# Side-chain requirements of a minibinder against a Bacillota N-acetyltransferase

The site on this Bacillota N-acetyltransferase poses a problem of mixed chemistry. Aliphatic side chains lie among acidic and small polar ones, spread over strands, loops and helices, so a binder has to cover nonpolar surface without leaving buried polar groups short of partners.

Target sequence: MTYQLEENRILATDEHGTELGELNFTQNGDEWIITHVGVSVAARRKGLGGALVQKAVQYARDKHKKITPLCSFAVSEFANNPSYKSVLAE

Starting design, an 89-residue minibinder: SRELSRVIHIFRKEFAENEDELLSEEFTEDKYRKFLQSVIDRAWEQVKEKGSTKEEEKRIKRRVFRKYMKTWRFLQRQAQKEREAAANQ

Computed backbone of the complex, before any changes:
């Protein structure tokens, strides 16, 4: 499983280069606004959606960004993971 | 404050549940202003604590209103750019 940070997307691929899922975000200054998390049916059983949000949090920490979750999955993940508050925008 | 954080959480959940409609080309700023104010008012009634003052209520509501008015305008501009790019392909 490989994660790649692009300007407006985090992409997850398998060892063969097949796209398994993505997290889309819009950058507004030092704020990342998560608008979509999509995971292929085959990858859903592995919790890839949660892993994509966790990666977004890790990248945001490293880049000193704050996250505004505005899609349903991302809102739920931030609510269920108190440690993510460190990058949660106010 | 804990109240501010809880109002913001409730609002983000409501936004997410209505995202496609709120960011559609036809959803006007006037309709969004009404949506935003309605959700803020309901969220405040749900989260307010004993001892909360009218000054604190006004400050929290104003802060959330301003932030999420700006956020929606920004997201609408990005959505319009995406629609225009798709139309030109």
């Amino acid at each position: 499983m490989t994660y790649q940070l692009e300007e407006n997307r985090i992409l997850a691929t398998d060892e063969h280069g097949t796209e398994l899922g993505e997290l889309n975000f819009t950058q507004n200054g030092d704020e990342w606004i998560i608008t979509h998390v999509g995971v292929s049916v085959a990858a859903r059983r592995k919790g890839l959606g949660g892993a994509l949000v966790q990666k977004a949090v890790q990248y945001a920490r490293d880049k000193h960004k704050k996250i505004t979750p505005l899609c349903s999955f991302a809102v739920s993940e931030f609510a269920n993971n108190p440690s993510y508050k460190s990058v949660l925008a106010e | 404050s804990r109240e501010l954080s809880r109002v913001i959480h409730i609002f983000r959940k409501e936004f997410a549940e209505n995202e496609d409609e709120l960011l559609s080309e036809e959803f006007t700023e006037d309709k969004y202003r009404k949506f935003l104010q309605s959700v803020i008012d309901r969220a405040w009634e749900q989260v307010k604590e004993k001892g909360s003052t009218k000054e604190e209520e006004k400050r929290i509501k104003r802060r959330v209103f301003r932030k999420y008015m700006k956020t929606w305008r920004f997201l609408q501009r990005q959505a319009q750019k995406e629609r225009e790019a798709a139309a030109n392909q």

All structures and effects come from computational modelling of the interface, and none has been confirmed by experiment.

The starting design meets the target with two helices. On binder helix 1, I8 rests against target E90, R12 lies along target T68, P69 and L70, F15 contacts target L70, and A16 sits against target C71 and S72. On binder helix 3, R63 and K67 pair with target E90 and E31, respectively, while F74, L75 and Q78 cover the target's strands around T26 and I33. Each trial modifies the best design so far, the incumbent, and is compared with it.

Trial 1. The R12I variant is predicted to engage the target far less strongly than the incumbent. On helix 1, arginine contacts target T68, P69 and L70 and hydrogen-bonds to the backbone of target A89. Isoleucine keeps P69 and L70 and adds target V75, but gives up T68 and the hydrogen bond. The binder also shifts, separating its A16 from target S72 and its L75 from target I33, which suggests that arginine helps set its position.

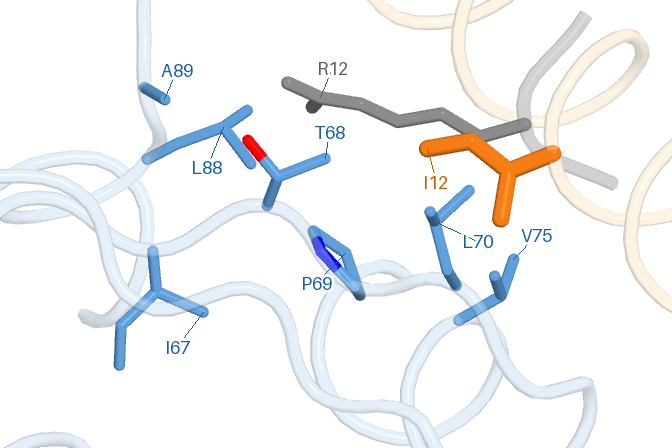
R12I is shown near target T68, P69, L70, V75 and A89, with the old side chain gray, the new one orange and target residues blue. Only one of the repeated predictions is pictured each time, with dashes for its possible hydrogen bonds; the description keeps to bonds found in a majority of the models.

Trial 2. F15M produces much weaker predicted binding. The phenylalanine on helix 1 lies against target L70, and with methionine the binder has no reliable placement on the target. Both side chains are nonpolar, so the ring's breadth and rigidity probably matter beyond hydrophobicity alone.

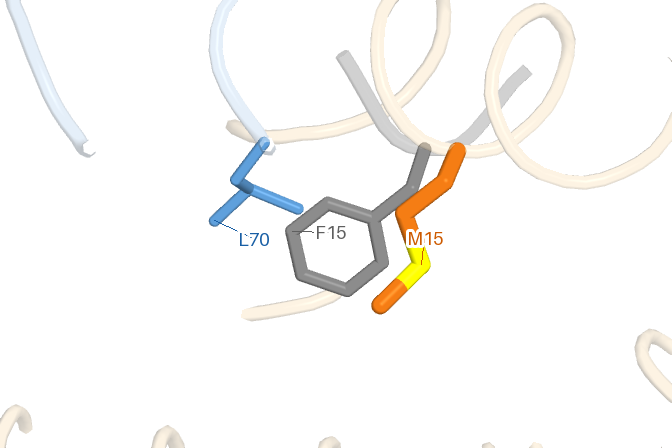
F15M is shown beside target L70.

Trial 3. Once R63E is introduced, the design is expected to bind far more weakly. The arginine on helix 3 forms a salt bridge with target E90, whereas glutamate makes no lasting contact. Reversing the charge removes an attraction and may add repulsion from the target's carboxylate.

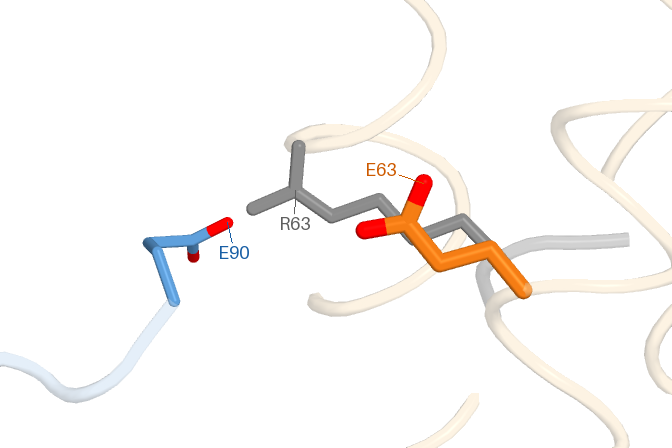
R63E is shown with target E90.

Trial 4. Computed binding for K67V with T71V is far weaker. On helix 3, K67 forms a salt bridge with target E31, and T71 only grazes target I33 and L70. The double variant yields no dependable model of the complex. Valine cannot replace the ion pair, which is a plausible cause, but the two changes are not tested apart.

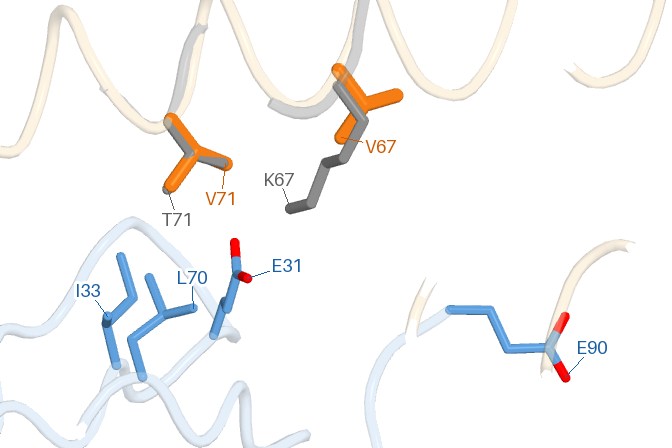
K67V and T71V are laid onto the earlier design's pose near target E31, I33, L70 and E90.

Trial 5. The variant carrying S5W and Q78E is predicted to engage the target more strongly than the incumbent. S5 on helix 1 has no consistent partner, while tryptophan reaches the target loop at L88, A89 and E90. On helix 3, glutamate gives up the contact that Q78 makes with target T26. The broad indole surface is the likelier source of the gain, although this trial does not separate the changes. Both are carried forward in the new incumbent.

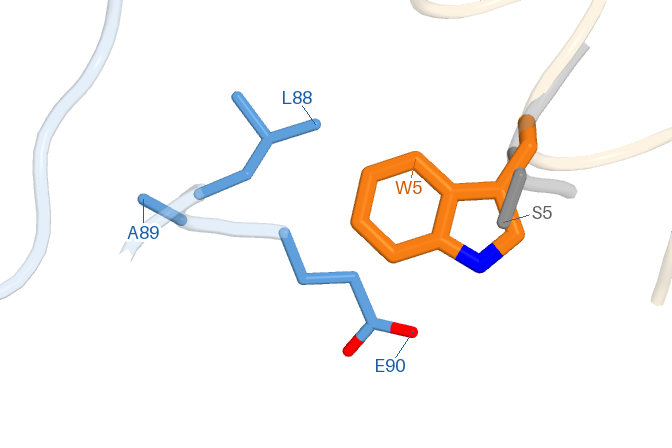
S5W is shown with target L88, A89 and E90.

Trial 6. F15N together with F74L produces far weaker modelled binding. In the incumbent, F15 on helix 1 contacts target L70, and F74 on helix 3 covers target Q27, N28 and I33. With a small amide and a leucine in place of these rings, the binder cannot be positioned with confidence. Either change could contribute.

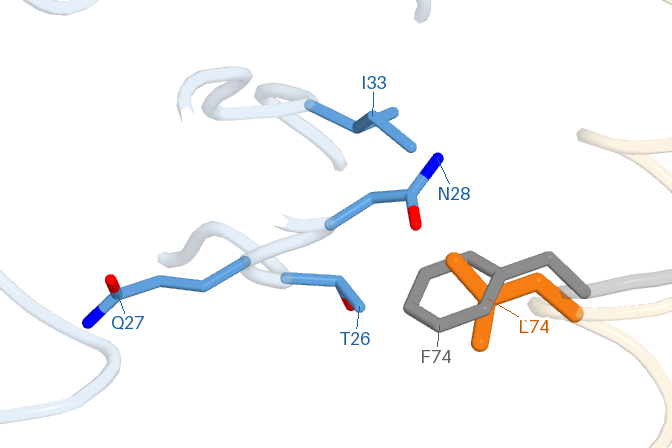
F74L is shown near target T26, Q27, N28 and I33.

Trial 7. Once F15L is introduced, the design becomes a much weaker binder in the prediction. Leucine might seem a natural partner for target L70, yet the phenylalanine contact gives way to an uncertain binding arrangement. The result matches those of the methionine and asparagine variants and suggests that this position needs a large, flat side chain.

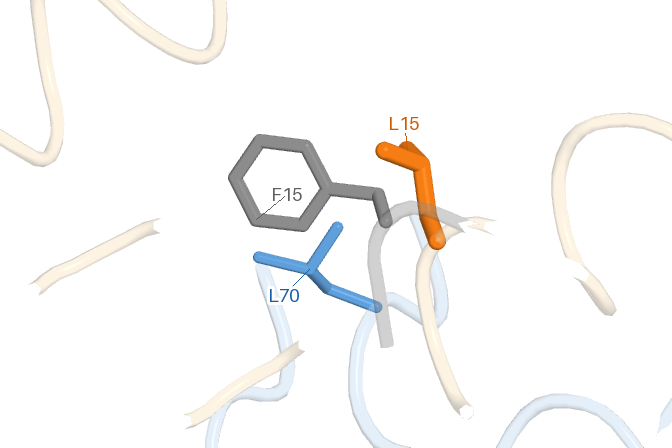
F15L is shown beside target L70.

Trial 8. For R12W, the computation gives far weaker binding. Tryptophan retains target P69 and L70 and reaches target V75 and L88, but loses target T68 and the hydrogen bond to the A89 backbone. Nearby, binder W5 parts from target A89 and E90, and binder I8 from target E90. Extra nonpolar contact apparently cannot replace arginine's slender shape and polar tip.

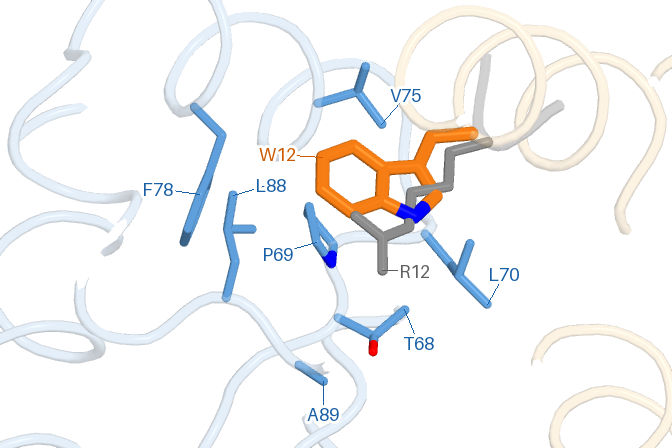
R12W is shown among target T68, P69, L70, V75, L88 and A89.

Trial 9. The variant with K13L and R63N is modelled as engaging the target far less strongly than the incumbent. On helix 1, leucine turns the marginal contact of K13 with target V75 into a firmer one. On helix 3, asparagine loses the salt bridge to target E90 and finds no substitute. Trial 3 makes the missing ion pair the likelier cause, though the leucine's share is unresolved.

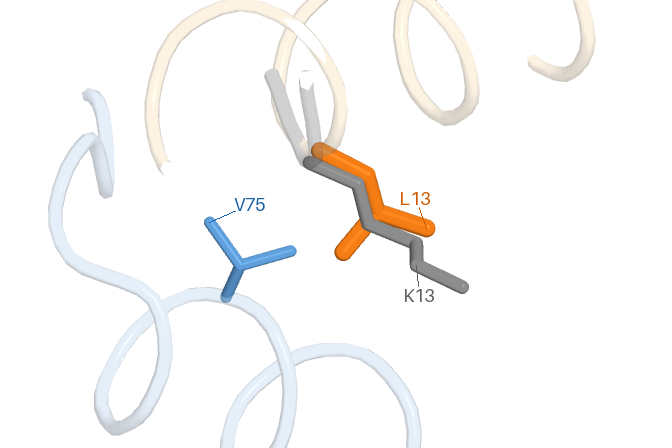
K13L is shown beside target V75.

Trial 10. A16S produces weaker predicted binding. Serine on helix 1 keeps alanine's contacts with target C71 and S72, and its backbone gains a hydrogen bond to S72. These contacts do not explain the decline. One possibility is the cost of stripping water from a hydroxyl in a close-fitting position.

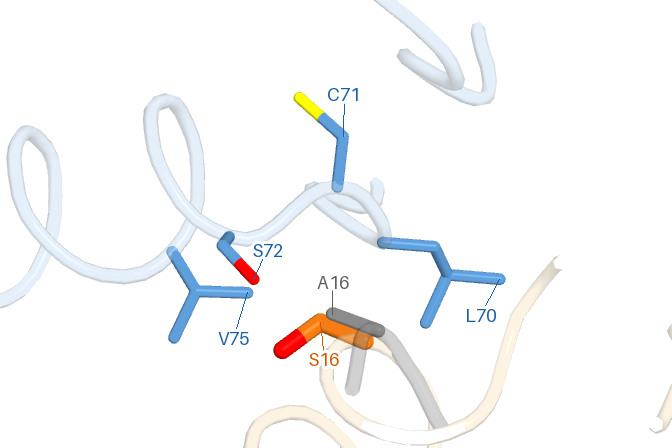
A16S is shown near target L70, C71, S72 and V75.

Trial 11. Once W5I is introduced, binding is expected to be far weaker. Tryptophan spans target L88, A89 and E90, whereas isoleucine holds no stable contact. This single change shows that the incumbent relies on W5 in the model, probably because a shorter, branched side chain cannot reach across the loop.

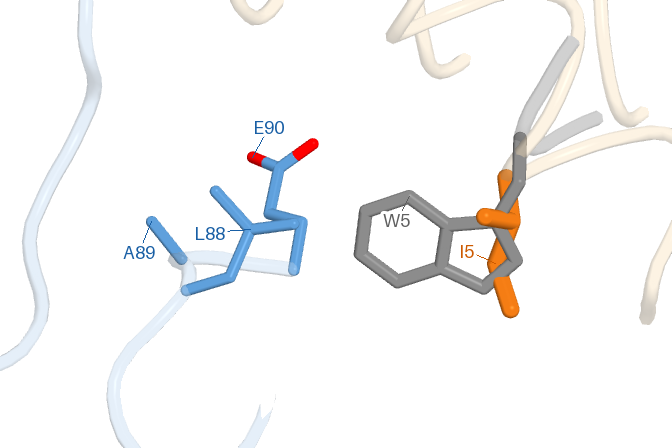
W5I is shown with target L88, A89 and E90.

Trial 12. Computed binding for H9Q is weaker. Histidine on helix 1 only brushes target V75 and A79, and glutamine has no regular partner. Elsewhere, binder E19 gains contact with target T35 and C71, and the backbone of binder A16 hydrogen-bonds to target S72. However, binder W5 loses target A89 and binder I8 loses target E90, so the cost may be indirect, arising from a looser fit at that loop.

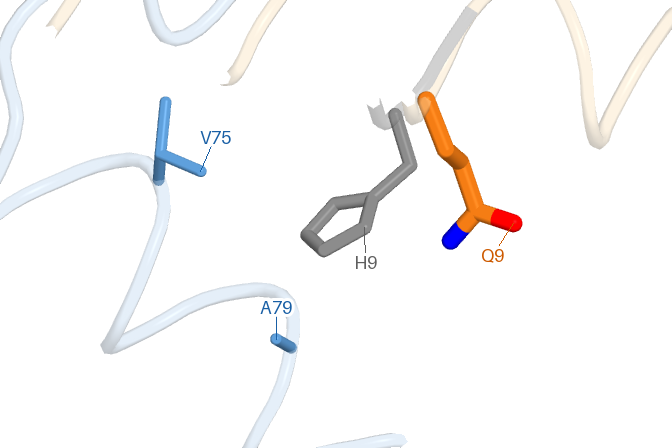
H9Q is shown near target V75 and A79.

Trial 13. The variant combining W5N and Y68N is predicted to engage the target far less strongly than the incumbent. Asparagine at binder position 5 merely skims target K85 and E90, in place of tryptophan's broad contact with the loop. On helix 3, Y68N removes light contacts with target T68 and E90, and binder R12 also loses target L70. The decline is consistent with trial 11, but Y68N may add to it.

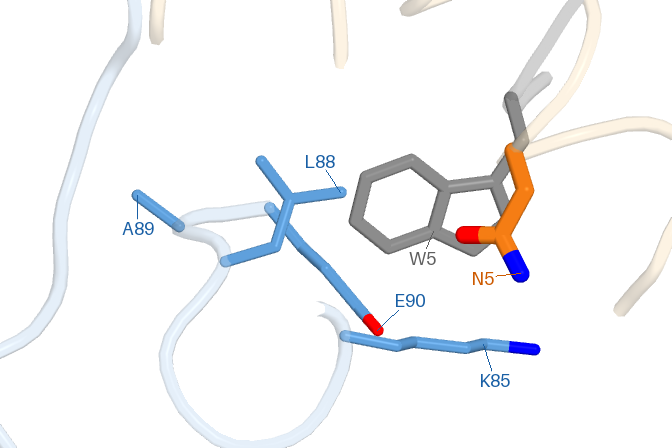
W5N is shown with target K85, L88, A89 and E90.

Trial 14. R12M produces much weaker modelled binding. Methionine contacts target L70, C71 and V75, leaving target T68, P69 and the A89 backbone. The binder moves: its W5 meets target F78 and its K67 hydrogen-bonds to target T68, while its W5 and I8 both lose target E90, and W5 also loses A89. All three replacements for R12 lack the hydrogen bond to target A89, which points to that bond as an anchor.

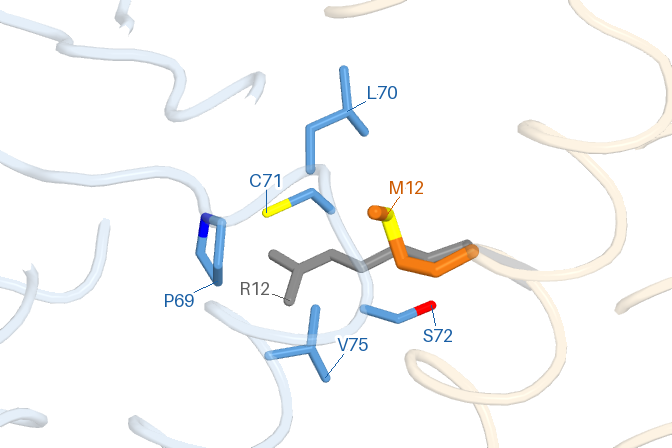
R12M is shown near target P69, L70, C71, S72 and V75, with the old binder laid onto the new pose.

Trial 15. Once F74S is introduced, the design is predicted to be a weaker binder. The ring on helix 3 covers target Q27, N28 and I33, while serine makes only glancing contact with target T26 and N28. Binder T71 now meets target I33, and binder L75 meets target T26 and T35. This partial compensation may explain why the loss is milder than for the changes at binder F15.

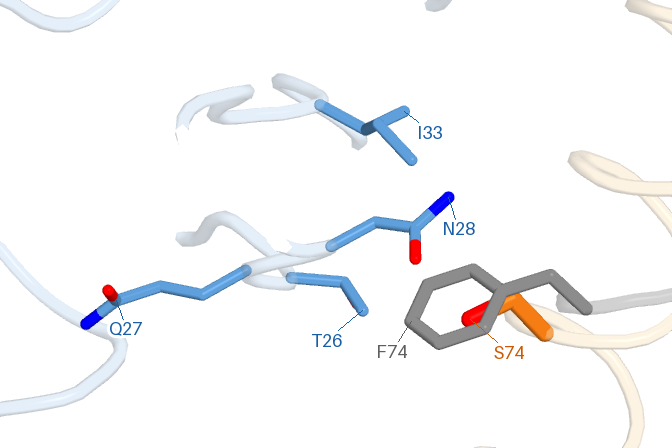
F74S is shown near target T26, Q27, N28 and I33.

Trial 16. For K13L with A16V, computed binding is essentially unaltered, and the incumbent stays. Leucine again settles against target V75, valine adds target L70 to alanine's contacts with C71 and S72, and binder K67 gains a hydrogen bond to the backbone of target E90. The added contacts bring no net benefit, and opposing effects cannot be excluded. Tolerance of K13L here strengthens the suspicion that R63N causes the loss in trial 9.

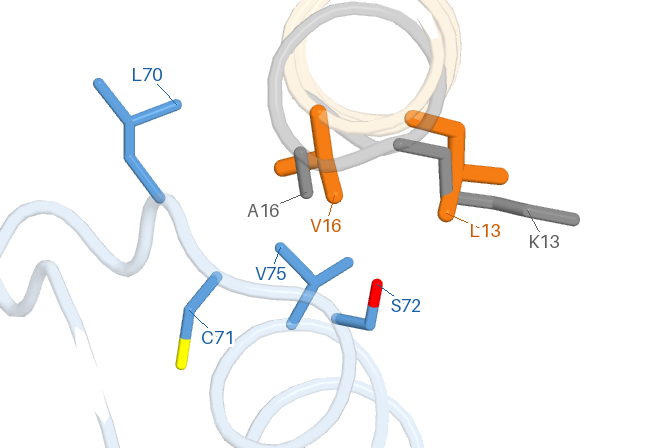
A16V and K13L are shown with target L70, C71, S72 and V75.

Trial 17. The L4V variant is expected to engage the target less strongly than the incumbent. Leucine near the start of helix 1 lightly touches target E90, and the shorter valine makes no sustained contact. So small a contact hardly explains the result. Valine's lower helix propensity might also unsettle the turn that carries binder W5.

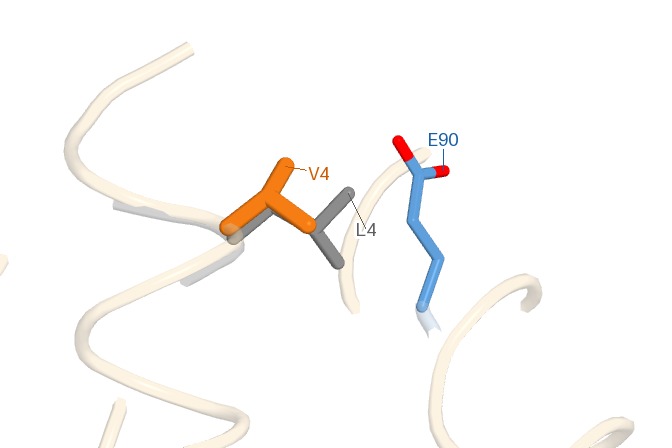
L4V is shown beside target E90.

Trial 18. K13R leaves predicted binding about the same and is not carried forward. Lysine and arginine on helix 1 both make only faint contact with target V75. The exchange preserves a long, positively charged side chain at what appears to be a peripheral position.

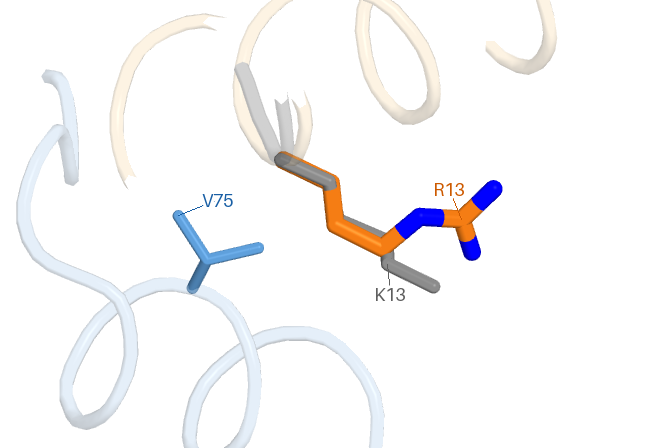
K13R is shown beside target V75.

Trial 19. Once E19K is introduced, the design is predicted to bind more tightly, and it becomes the incumbent. Glutamate on helix 1 only skirts target T35, L70 and C71. Lysine hydrogen-bonds to the backbone of target T35 and lies against target C71. Its ammonium group can donate to a backbone carbonyl, which a carboxylate cannot, and this probably contributes to the gain.

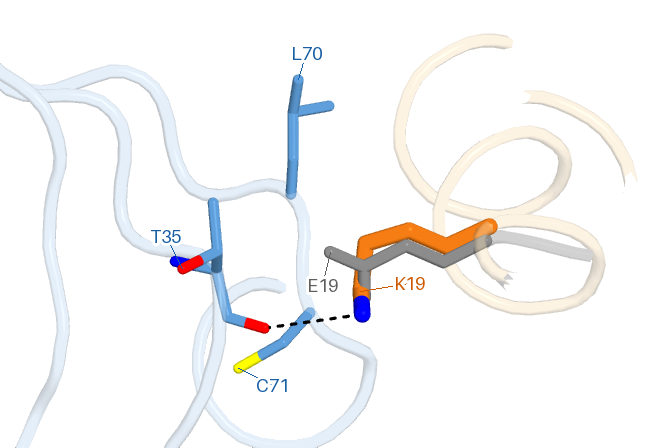
E19K is shown with target T35, L70 and C71.

The best design overall carries S5W, E19K and Q78E. Its predicted binding is far stronger than that of the starting design, and its interface is modelled with confidence.

Final sequence: SRELWRVIHIFRKEFAENKDELLSEEFTEDKYRKFLQSVIDRAWEQVKEKGSTKEEEKRIKRRVFRKYMKTWRFLQREAQKEREAAANQ

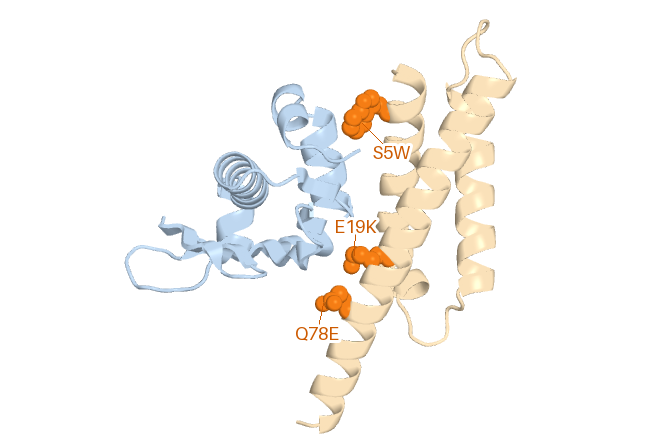
The whole final complex is shown with the target pale blue, the binder pale orange and the side chains that differ from the start as orange spheres.

The predictions favor a binder that holds the target's L70–C71 and L88–E90 loops with helix 1. At binder position 5, they call for tryptophan, which in the final design spans target K85, L88, A89 and E90. Position 12 favors arginine, lying along target T68 to L70 and bonding to the A89 backbone, and position 15 favors phenylalanine against target L70. A small nonpolar residue suits binder position 16, and lysine at position 19 supplies a donor for the target T35 backbone. Binder L4 and H9 are worth retaining despite their modest contacts, while position 13 appears more permissive.

On binder helix 3, the predictions favor positive charge facing the target's glutamates, with R63 opposite target E90 and, on less direct evidence, K67 opposite target E31. They also prefer phenylalanine to serine at binder position 74, over target N28 and I33. They disfavor replacing the interface rings with smaller side chains, trading R12 for nonpolar bulk, and removing either salt bridge. At this site, added contact alone does not ensure tighter predicted binding, which appears to depend on matching each side chain's shape and polar groups to the surface it faces.